# Side-chain changes in a minibinder against a Rhodococcus heme-binding protein

The target, a heme-binding protein from Rhodococcus: MTLTATRAQLALDLARRHAATFDAAVAVSVVDDAGNLMCCSRTDGAASELLESATRTALGAARRMSGTPDGRGVEPAPGVTVDCGVVPAWTPHPADKPGAVGVLAVATSVSGAGPRIVETVIDEIRRFDERHRHNIS

The starting minibinder, 93 residues long: SKELRSIGKKFLKVAKGFKGIEEFEKYLKKALKKLEKAAKKGEKEEEFKDAISIALLMDMFIDMVQANPKSDPELIKELLALFAEYRKAFNNQ

Structure prediction before any mutation:
Amino acid sequence: MTLTATRAQLALDLARRHAATFDAAVAVSVVDDAGNLMCCSRTDGAASELLESATRTALGAARRMSGTPDGRGVEPAPGVTVDCGVVPAWTPHPADKPGAVGVLAVATSVSGAGPRIVETVIDEIRRFDERHRHNIS
Amino acid sequence: SKELRSIGKKFLKVAKGFKGIEEFEKYLKKALKKLEKAAKKGEKEEEFKDAISIALLMDMFIDMVQANPKSDPELIKELLALFAEYRKAFNNQ
């Protein structure tokens, strides 16, 4: 089970829209569980270095999911945070455990926004899967 | 909101080209109606949540039909194009 381009774009779109509710300039990156960059973008006002930071952090998180040591510990710039969440798969049967198919990373200088954006997007996808996974054939 | 609903209705029309979609049709129609009500009442947070629900329904349906080898690839192409339109409109809100 792999992260599709459609799922990656949706996660990115949700992150961007939630960032707007915080009036936060963000960079967003989505990578699959093999460490391939699927999509990324930054909102107006987000420095290009935020995008590099989000992407690097997402790749590092994907490596940790596979048990590969992350040898590149680069700290973000002062006042910048990068937050990650695991993107779940749609699970077609209630007895199946949700698979982890990728990583969503959000970089921002707006205090507290990153973790809330990531948590909200991942929870939306997870809760929707739990509610609907067996009802759509 | 009007654009999102229009795209959602087009998505449903294409989705009816697949078999066994009665539950999806029920959920999408319900979500579209909820979005319309929220938009008429000016309830921006509910409107946003309903628009998200529609996007998640579309993604879940596309995932389901892409996993089925009997699915018509031309209909899948149409769904993907409509979902891209939906996401573009969603991001412009």

The site is mostly helical. Target L10, L14, I125 and F128 form a hydrophobic patch beside the loop residue W90, bordered by R7, D13, R17 and H132. The binder lays helix 3 across this patch, with helices 2 and 4 at the margins.

Every structure and outcome here is computed, and none rests on a binding measurement. Each step is compared with the parent sequence, the best design up to that point.

## Step 1: L57K/M64I

On binder helix 3, L57 rests against target F128, and M64 against target I136 and S137. The variant ranks far lower, with no reliable binding arrangement, and is dropped. A charge beside F128 is a plausible cause, though the two substitutions are not separated.

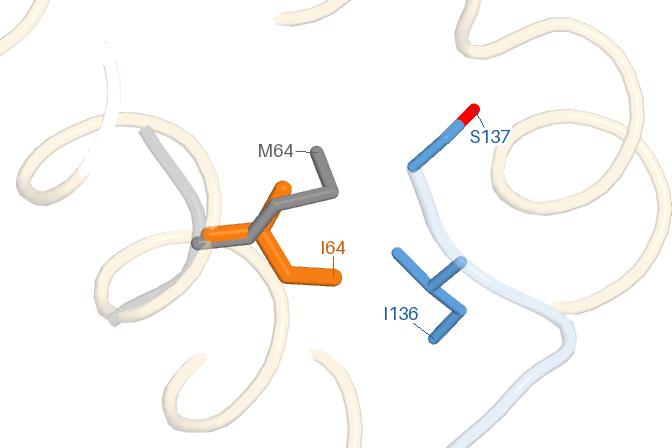
M64I overlaid on the parent pose near target I136 and S137, with the old side chain gray, the new one orange and target residues blue. In every panel, a dashed line is a polar contact in that particular model; the text counts only contacts that most of the models share.

## Step 2: L56R

Binder L56 sits among target W90, I125 and F128. Arginine here comes out far behind in the prediction, and the binder can no longer be placed with confidence. Burying a long, charged side chain in this hydrophobic patch probably costs too much.

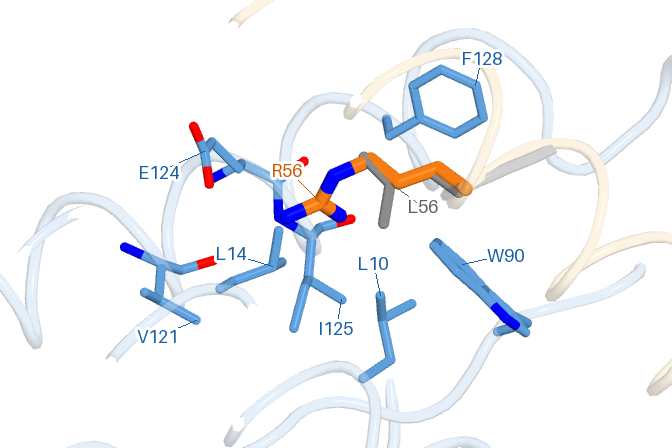
L56R overlaid on the parent pose among target L10, L14, W90, I125 and F128.

## Step 3: E23L/M60Y

Binder E23 touches target N135, while M60 reaches target W90, F128, H132 and I136. The pair ranks far below the parent sequence. No dependable complex emerges; a rigid ring may fit poorly where methionine can bend, but E23L could also contribute.

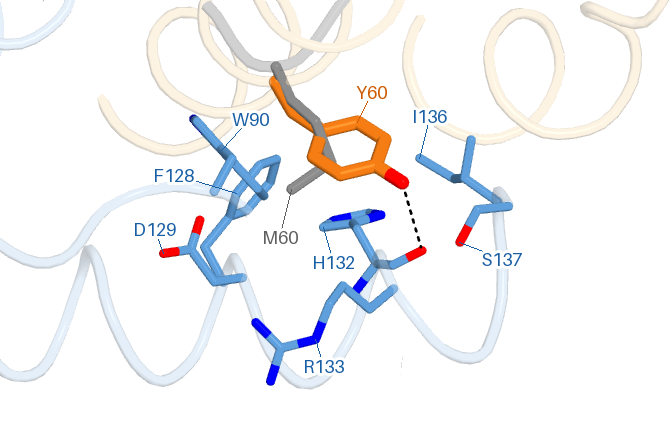
M60Y with target W90, F128, H132 and I136.

## Step 4: S6E/S53E/F61M

Binder S53, on helix 3, only grazes target F128, and binder S6 and F61 make no lasting target contact. This combination ranks far higher and becomes the parent sequence.

E53 now lies against target F128, forms a salt bridge with R131 and hydrogen-bonds to H132. Binder F24 and A55 gain contacts with target H132 and L10, respectively. Glutamate's reach is an attractive explanation, but the other two substitutions may help through the binder's own fold.

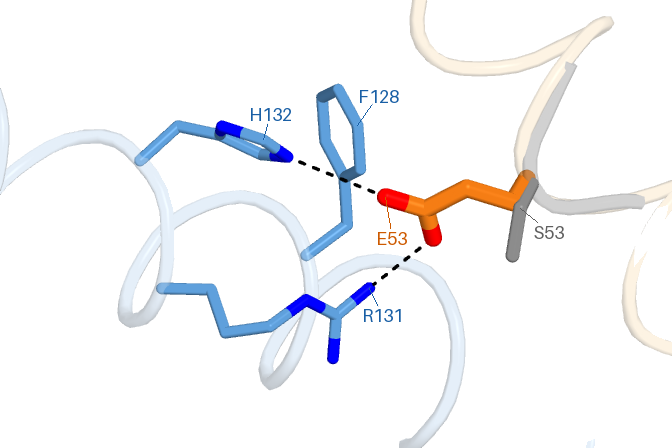
S53E with target F128, R131 and H132.

## Step 5: L56M

In the new parent sequence, L56 contacts target L10 and F128. Methionine ranks lower, so leucine stays. M56 touches target I125 and F128 but leaves L10, and binder D59 trades hydrogen bonds to target T6 and the R7 backbone for one to W90. Leucine's branched shape seems to seat the helix better.

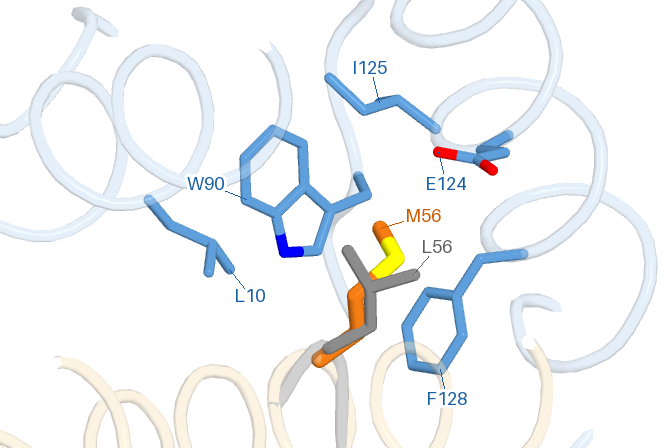
L56M among target L10, W90, I125 and F128.

## Step 6: F48E/I52L/M60F

Along binder helix 3, F48 meets target R17 and H18, I52 meets target L14 and E124, and M60 meets target W90 and F128. The prediction puts this variant far behind, without a trustworthy pose. Losing the ring at 48 may matter, but three contact positions change at once.

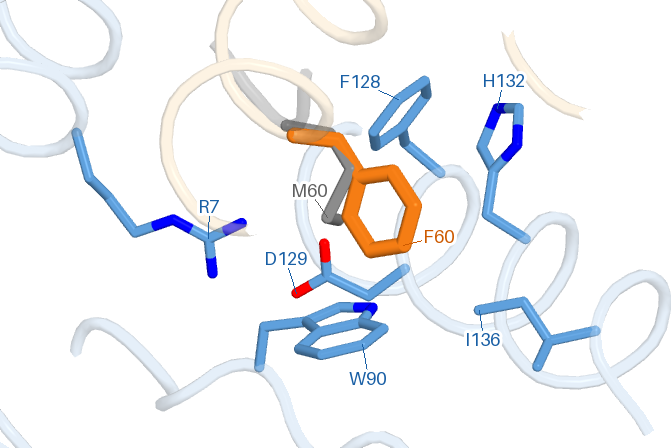
M60F with target R7, W90, F128 and H132.

## Step 7: A67E

Binder A67, further along helix 3, has no persistent partner on the target. Glutamate ranks about level and is not carried forward. It reaches target P92, a peripheral contact that apparently adds little.

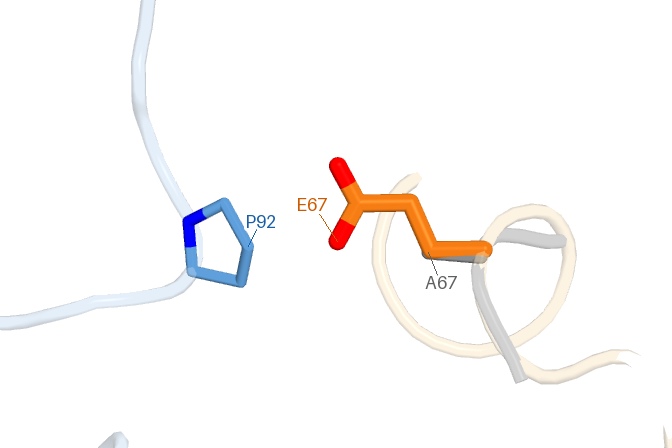
A67E beside target P92.

## Step 8: M60Y/N91D

Binder M60 lies against target W90 and F128, and N91 on helix 4 hydrogen-bonds to target D13. The variant comes out behind.

Y60 keeps both partners and adds target I136 and T91, including a hydrogen bond to the T91 backbone. D91 forms a salt bridge with target R16 but sits close to the like-charged D13. That repulsion, or the cost of accommodating tyrosine, may outweigh the added contacts.

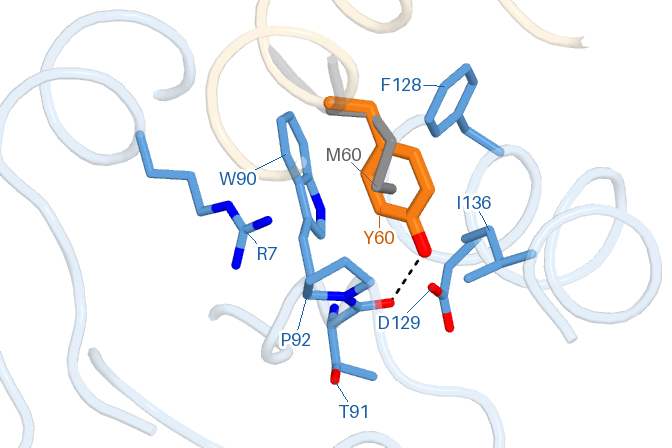
M60Y with target W90, T91, F128 and I136.

## Step 9: L56F/F90W

Binder L56 touches target L10 and F128. Binder F90, on helix 4, leans on target L14 and R17, and its backbone hydrogen-bonds to R17. Enlarging both ranks lower.

F56 adds target L14 and I125, and the new tryptophan adds target D13, while binder I52 loses target E124. The extra bulk may disturb neighboring packing.

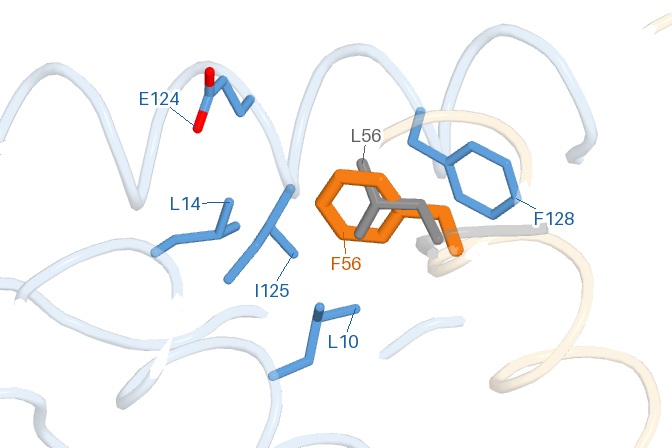
L56F among target L10, L14, I125 and F128.

## Step 10: F90Y/Q93Y

Binder F90 covers target L14 and R17, and the terminal Q93 just brushes that arginine. With two tyrosines the design falls far behind, and its placement is uncertain. A hydroxyl near target L14 might be unwelcome, but there are no reliable contacts to check this against.

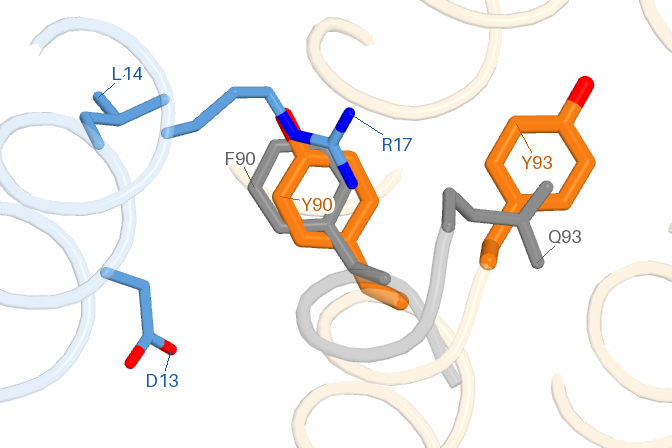
F90Y and Q93Y with target D13, L14 and R17.

## Step 11: E23D/R87N

Binder E23 makes only glancing contact with target N135, whereas R87 on helix 4 touches target Q9 and forms a salt bridge with D13. The result ranks far lower, with no convincing complex. Asparagine is short and neutral, so loss of the salt bridge is the likelier explanation, though it is not isolated.

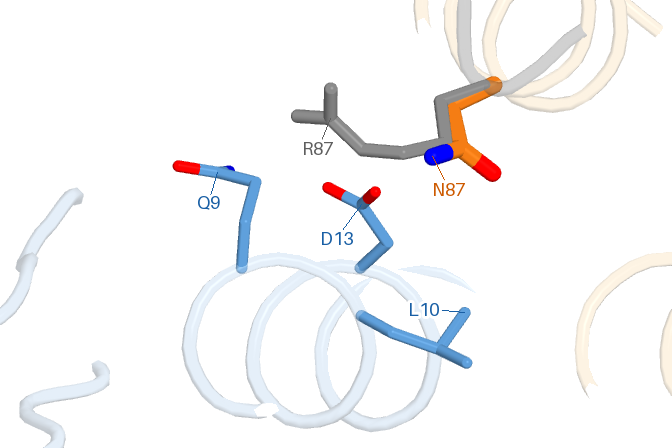
R87N overlaid on the parent pose near target Q9, L10 and D13.

## Step 12: M60I/F83Y

Binder M60 contacts target W90 and F128, and F83 on helix 4 contacts target T6 and L10. This pair comes out ahead, and both substitutions enter the parent sequence.

I60 holds the same aromatic partners with a less flexible side chain. Y83 gives up L10 but hydrogen-bonds to the backbone of target T6, a residue that binder I62 now also touches. Either substitution could explain the gain, which comes despite loss of the salt bridge between binder E53 and target R131.

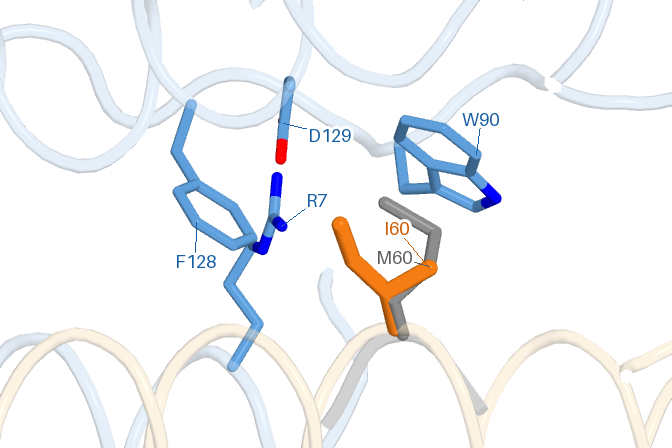
M60I with target R7, W90, F128 and D129.

## Step 13: Y83H/R87N

Binder Y83 bonds to the target T6 backbone, and R87 lies along target Q9 and pairs with D13. Replacing both ranks far lower and leaves the docking unresolved. The shorter side chains probably cannot span these gaps. R87N is shared with step 11, which strengthens the suspicion against it.

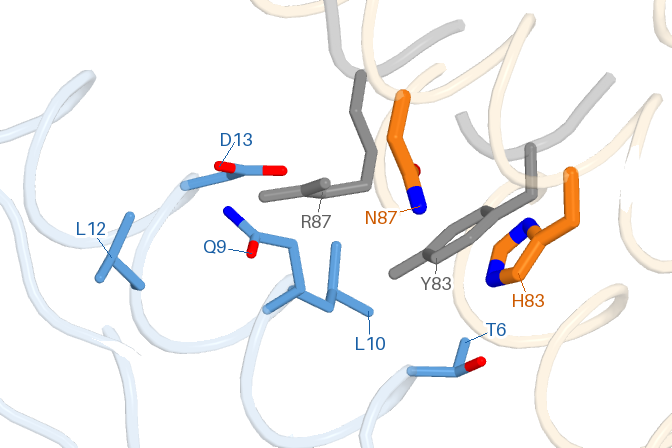
Y83H and R87N with target T6, Q9, L10 and D13.

## Step 14: I52W/D59W

Binder I52 sits against target L14 and E124. Binder D59 touches target R7 and L10, with a salt bridge to R7 and hydrogen bonds to T6 and the R7 backbone. The double tryptophan comes out far behind. No credible pose results, plausibly because helix 3 has no room for so much bulk against the target.

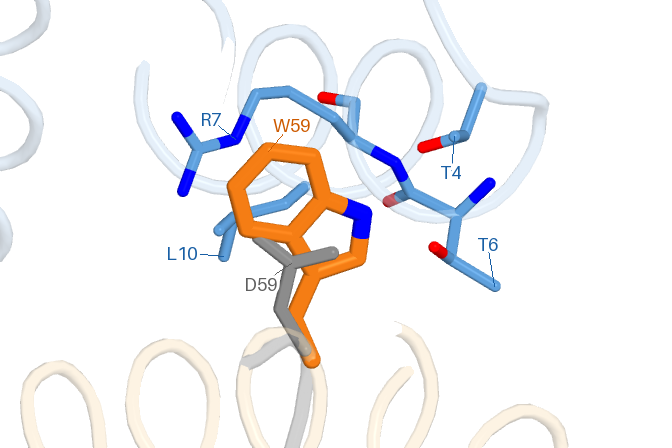
D59W overlaid on the parent pose near target T4, T6, R7 and L10.

## Step 15: F24H/F48Y/F90W

Binder F24 contacts target W90, H132 and I136; binder F48 contacts target R17, H18 and T21; and binder F90 contacts target D13, L14 and R17. Although all three stay aromatic, the variant ranks far lower. It cannot be positioned reliably, so the effects of added polarity and added size remain entangled.

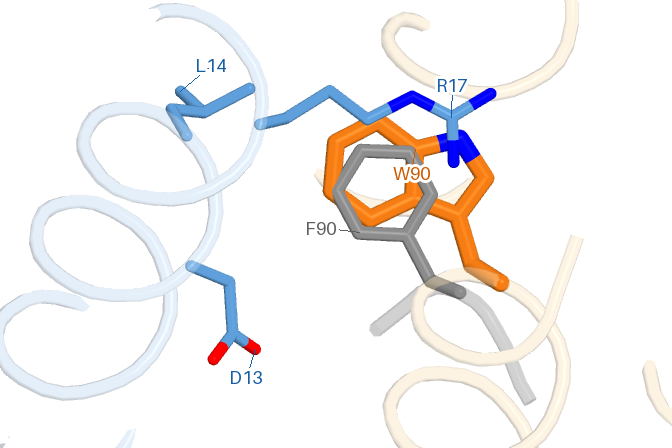
Binder F90W with target D13, L14 and R17.

## Step 16: D59Q

Binder D59 is the helix 3 aspartate that engages target T6, R7 and L10. Glutamine ranks higher and joins the parent sequence.

Q59 lies against all three and replaces the salt bridge to R7 with a hydrogen bond. Binder D63 gains a hydrogen bond to target T4, and binder E53 recovers its salt bridge with target R131. A longer, neutral side chain may suit this partly hydrophobic edge better than a short acid.

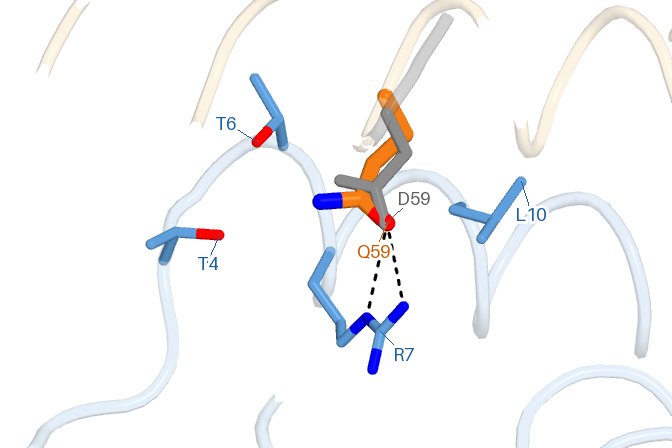
D59Q with target T4, T6, R7 and L10.

## Step 17: Y27L/E53D

Binder Y27, on helix 2, touches target H132 and hydrogen-bonds to N135, while E53 touches target F128 and pairs with R131. The ranking is essentially unchanged, and the parent sequence stays.

Both new residues keep the packing but lose the polar interaction. Unless the effects offset each other, neither interaction seems essential, which cautions against crediting step 4 to the salt bridge alone.

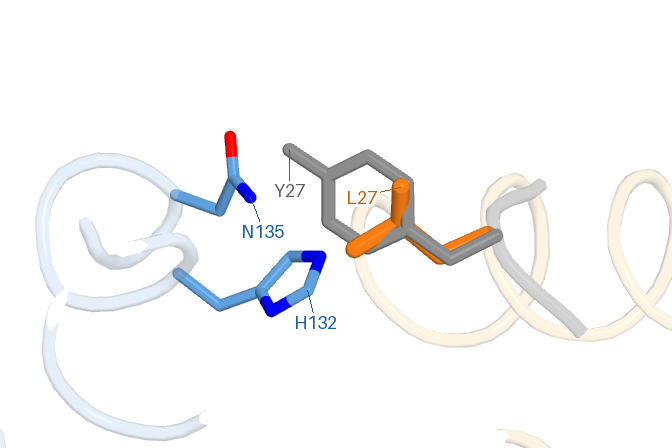
Y27L with target H132 and N135.

## Step 18: F48L/L56F/I60N

Binder F48 spans target R17, H18 and T21; L56 meets target L10, I125 and F128; and I60 meets target W90 and F128. The prediction places the variant behind.

L48 retains only R17, F56 spreads onto target L14 and E124, and N60 exchanges F128 for hydrogen bonds to target R7, D129 and H132. Those bonds may not repay the lost hydrophobic packing.

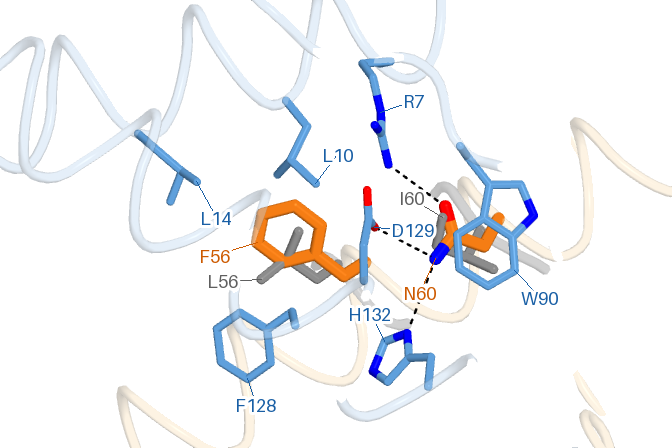
L56F and I60N with target R7, L10, L14, W90, F128, D129 and H132.

## The resulting design

The best design is that of step 16, which carries S6E/S53E/D59Q/M60I/F61M/F83Y. It ranks far higher than the start, and its interface is predicted with confidence.

Its sequence: SKELREIGKKFLKVAKGFKGIEEFEKYLKKALKKLEKAAKKGEKEEEFKDAIEIALLMQIMIDMVQANPKSDPELIKELLALYAEYRKAFNNQ

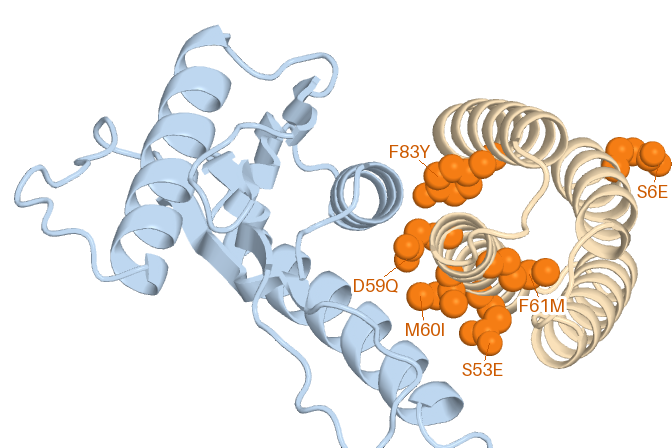
The final complex, with the target pale blue, the binder pale orange and side chains that differ from the start as orange spheres.

## What this target wants from a binder

The predictions favor compact aliphatic side chains along binder helix 3: I52, L56, L57 and I60 cover target L10, L14, W90, I125 and F128. The evidence is cleanest at 56, where leucine outranks both methionine and arginine as single substitutions. Binder F48 and F90 both meet target R17, and every variant replacing either ranks lower, though always alongside other changes.

At the rim, the predictions favor polar side chains with reach. Glutamine at binder 59, facing target R7, helps on its own. Tyrosine at 83 for the target T6 backbone, arginine at 87 for target D13 and an acid at 53 beside target F128 are supported only in combinations. Binder positions 27 and 67 appear more tolerant.

The predictions argue against charge in the hydrophobic center, large rings at binder 52, 56, 59 or 60, and an acid facing target D13. Extra contacts alone do not make a design rank higher.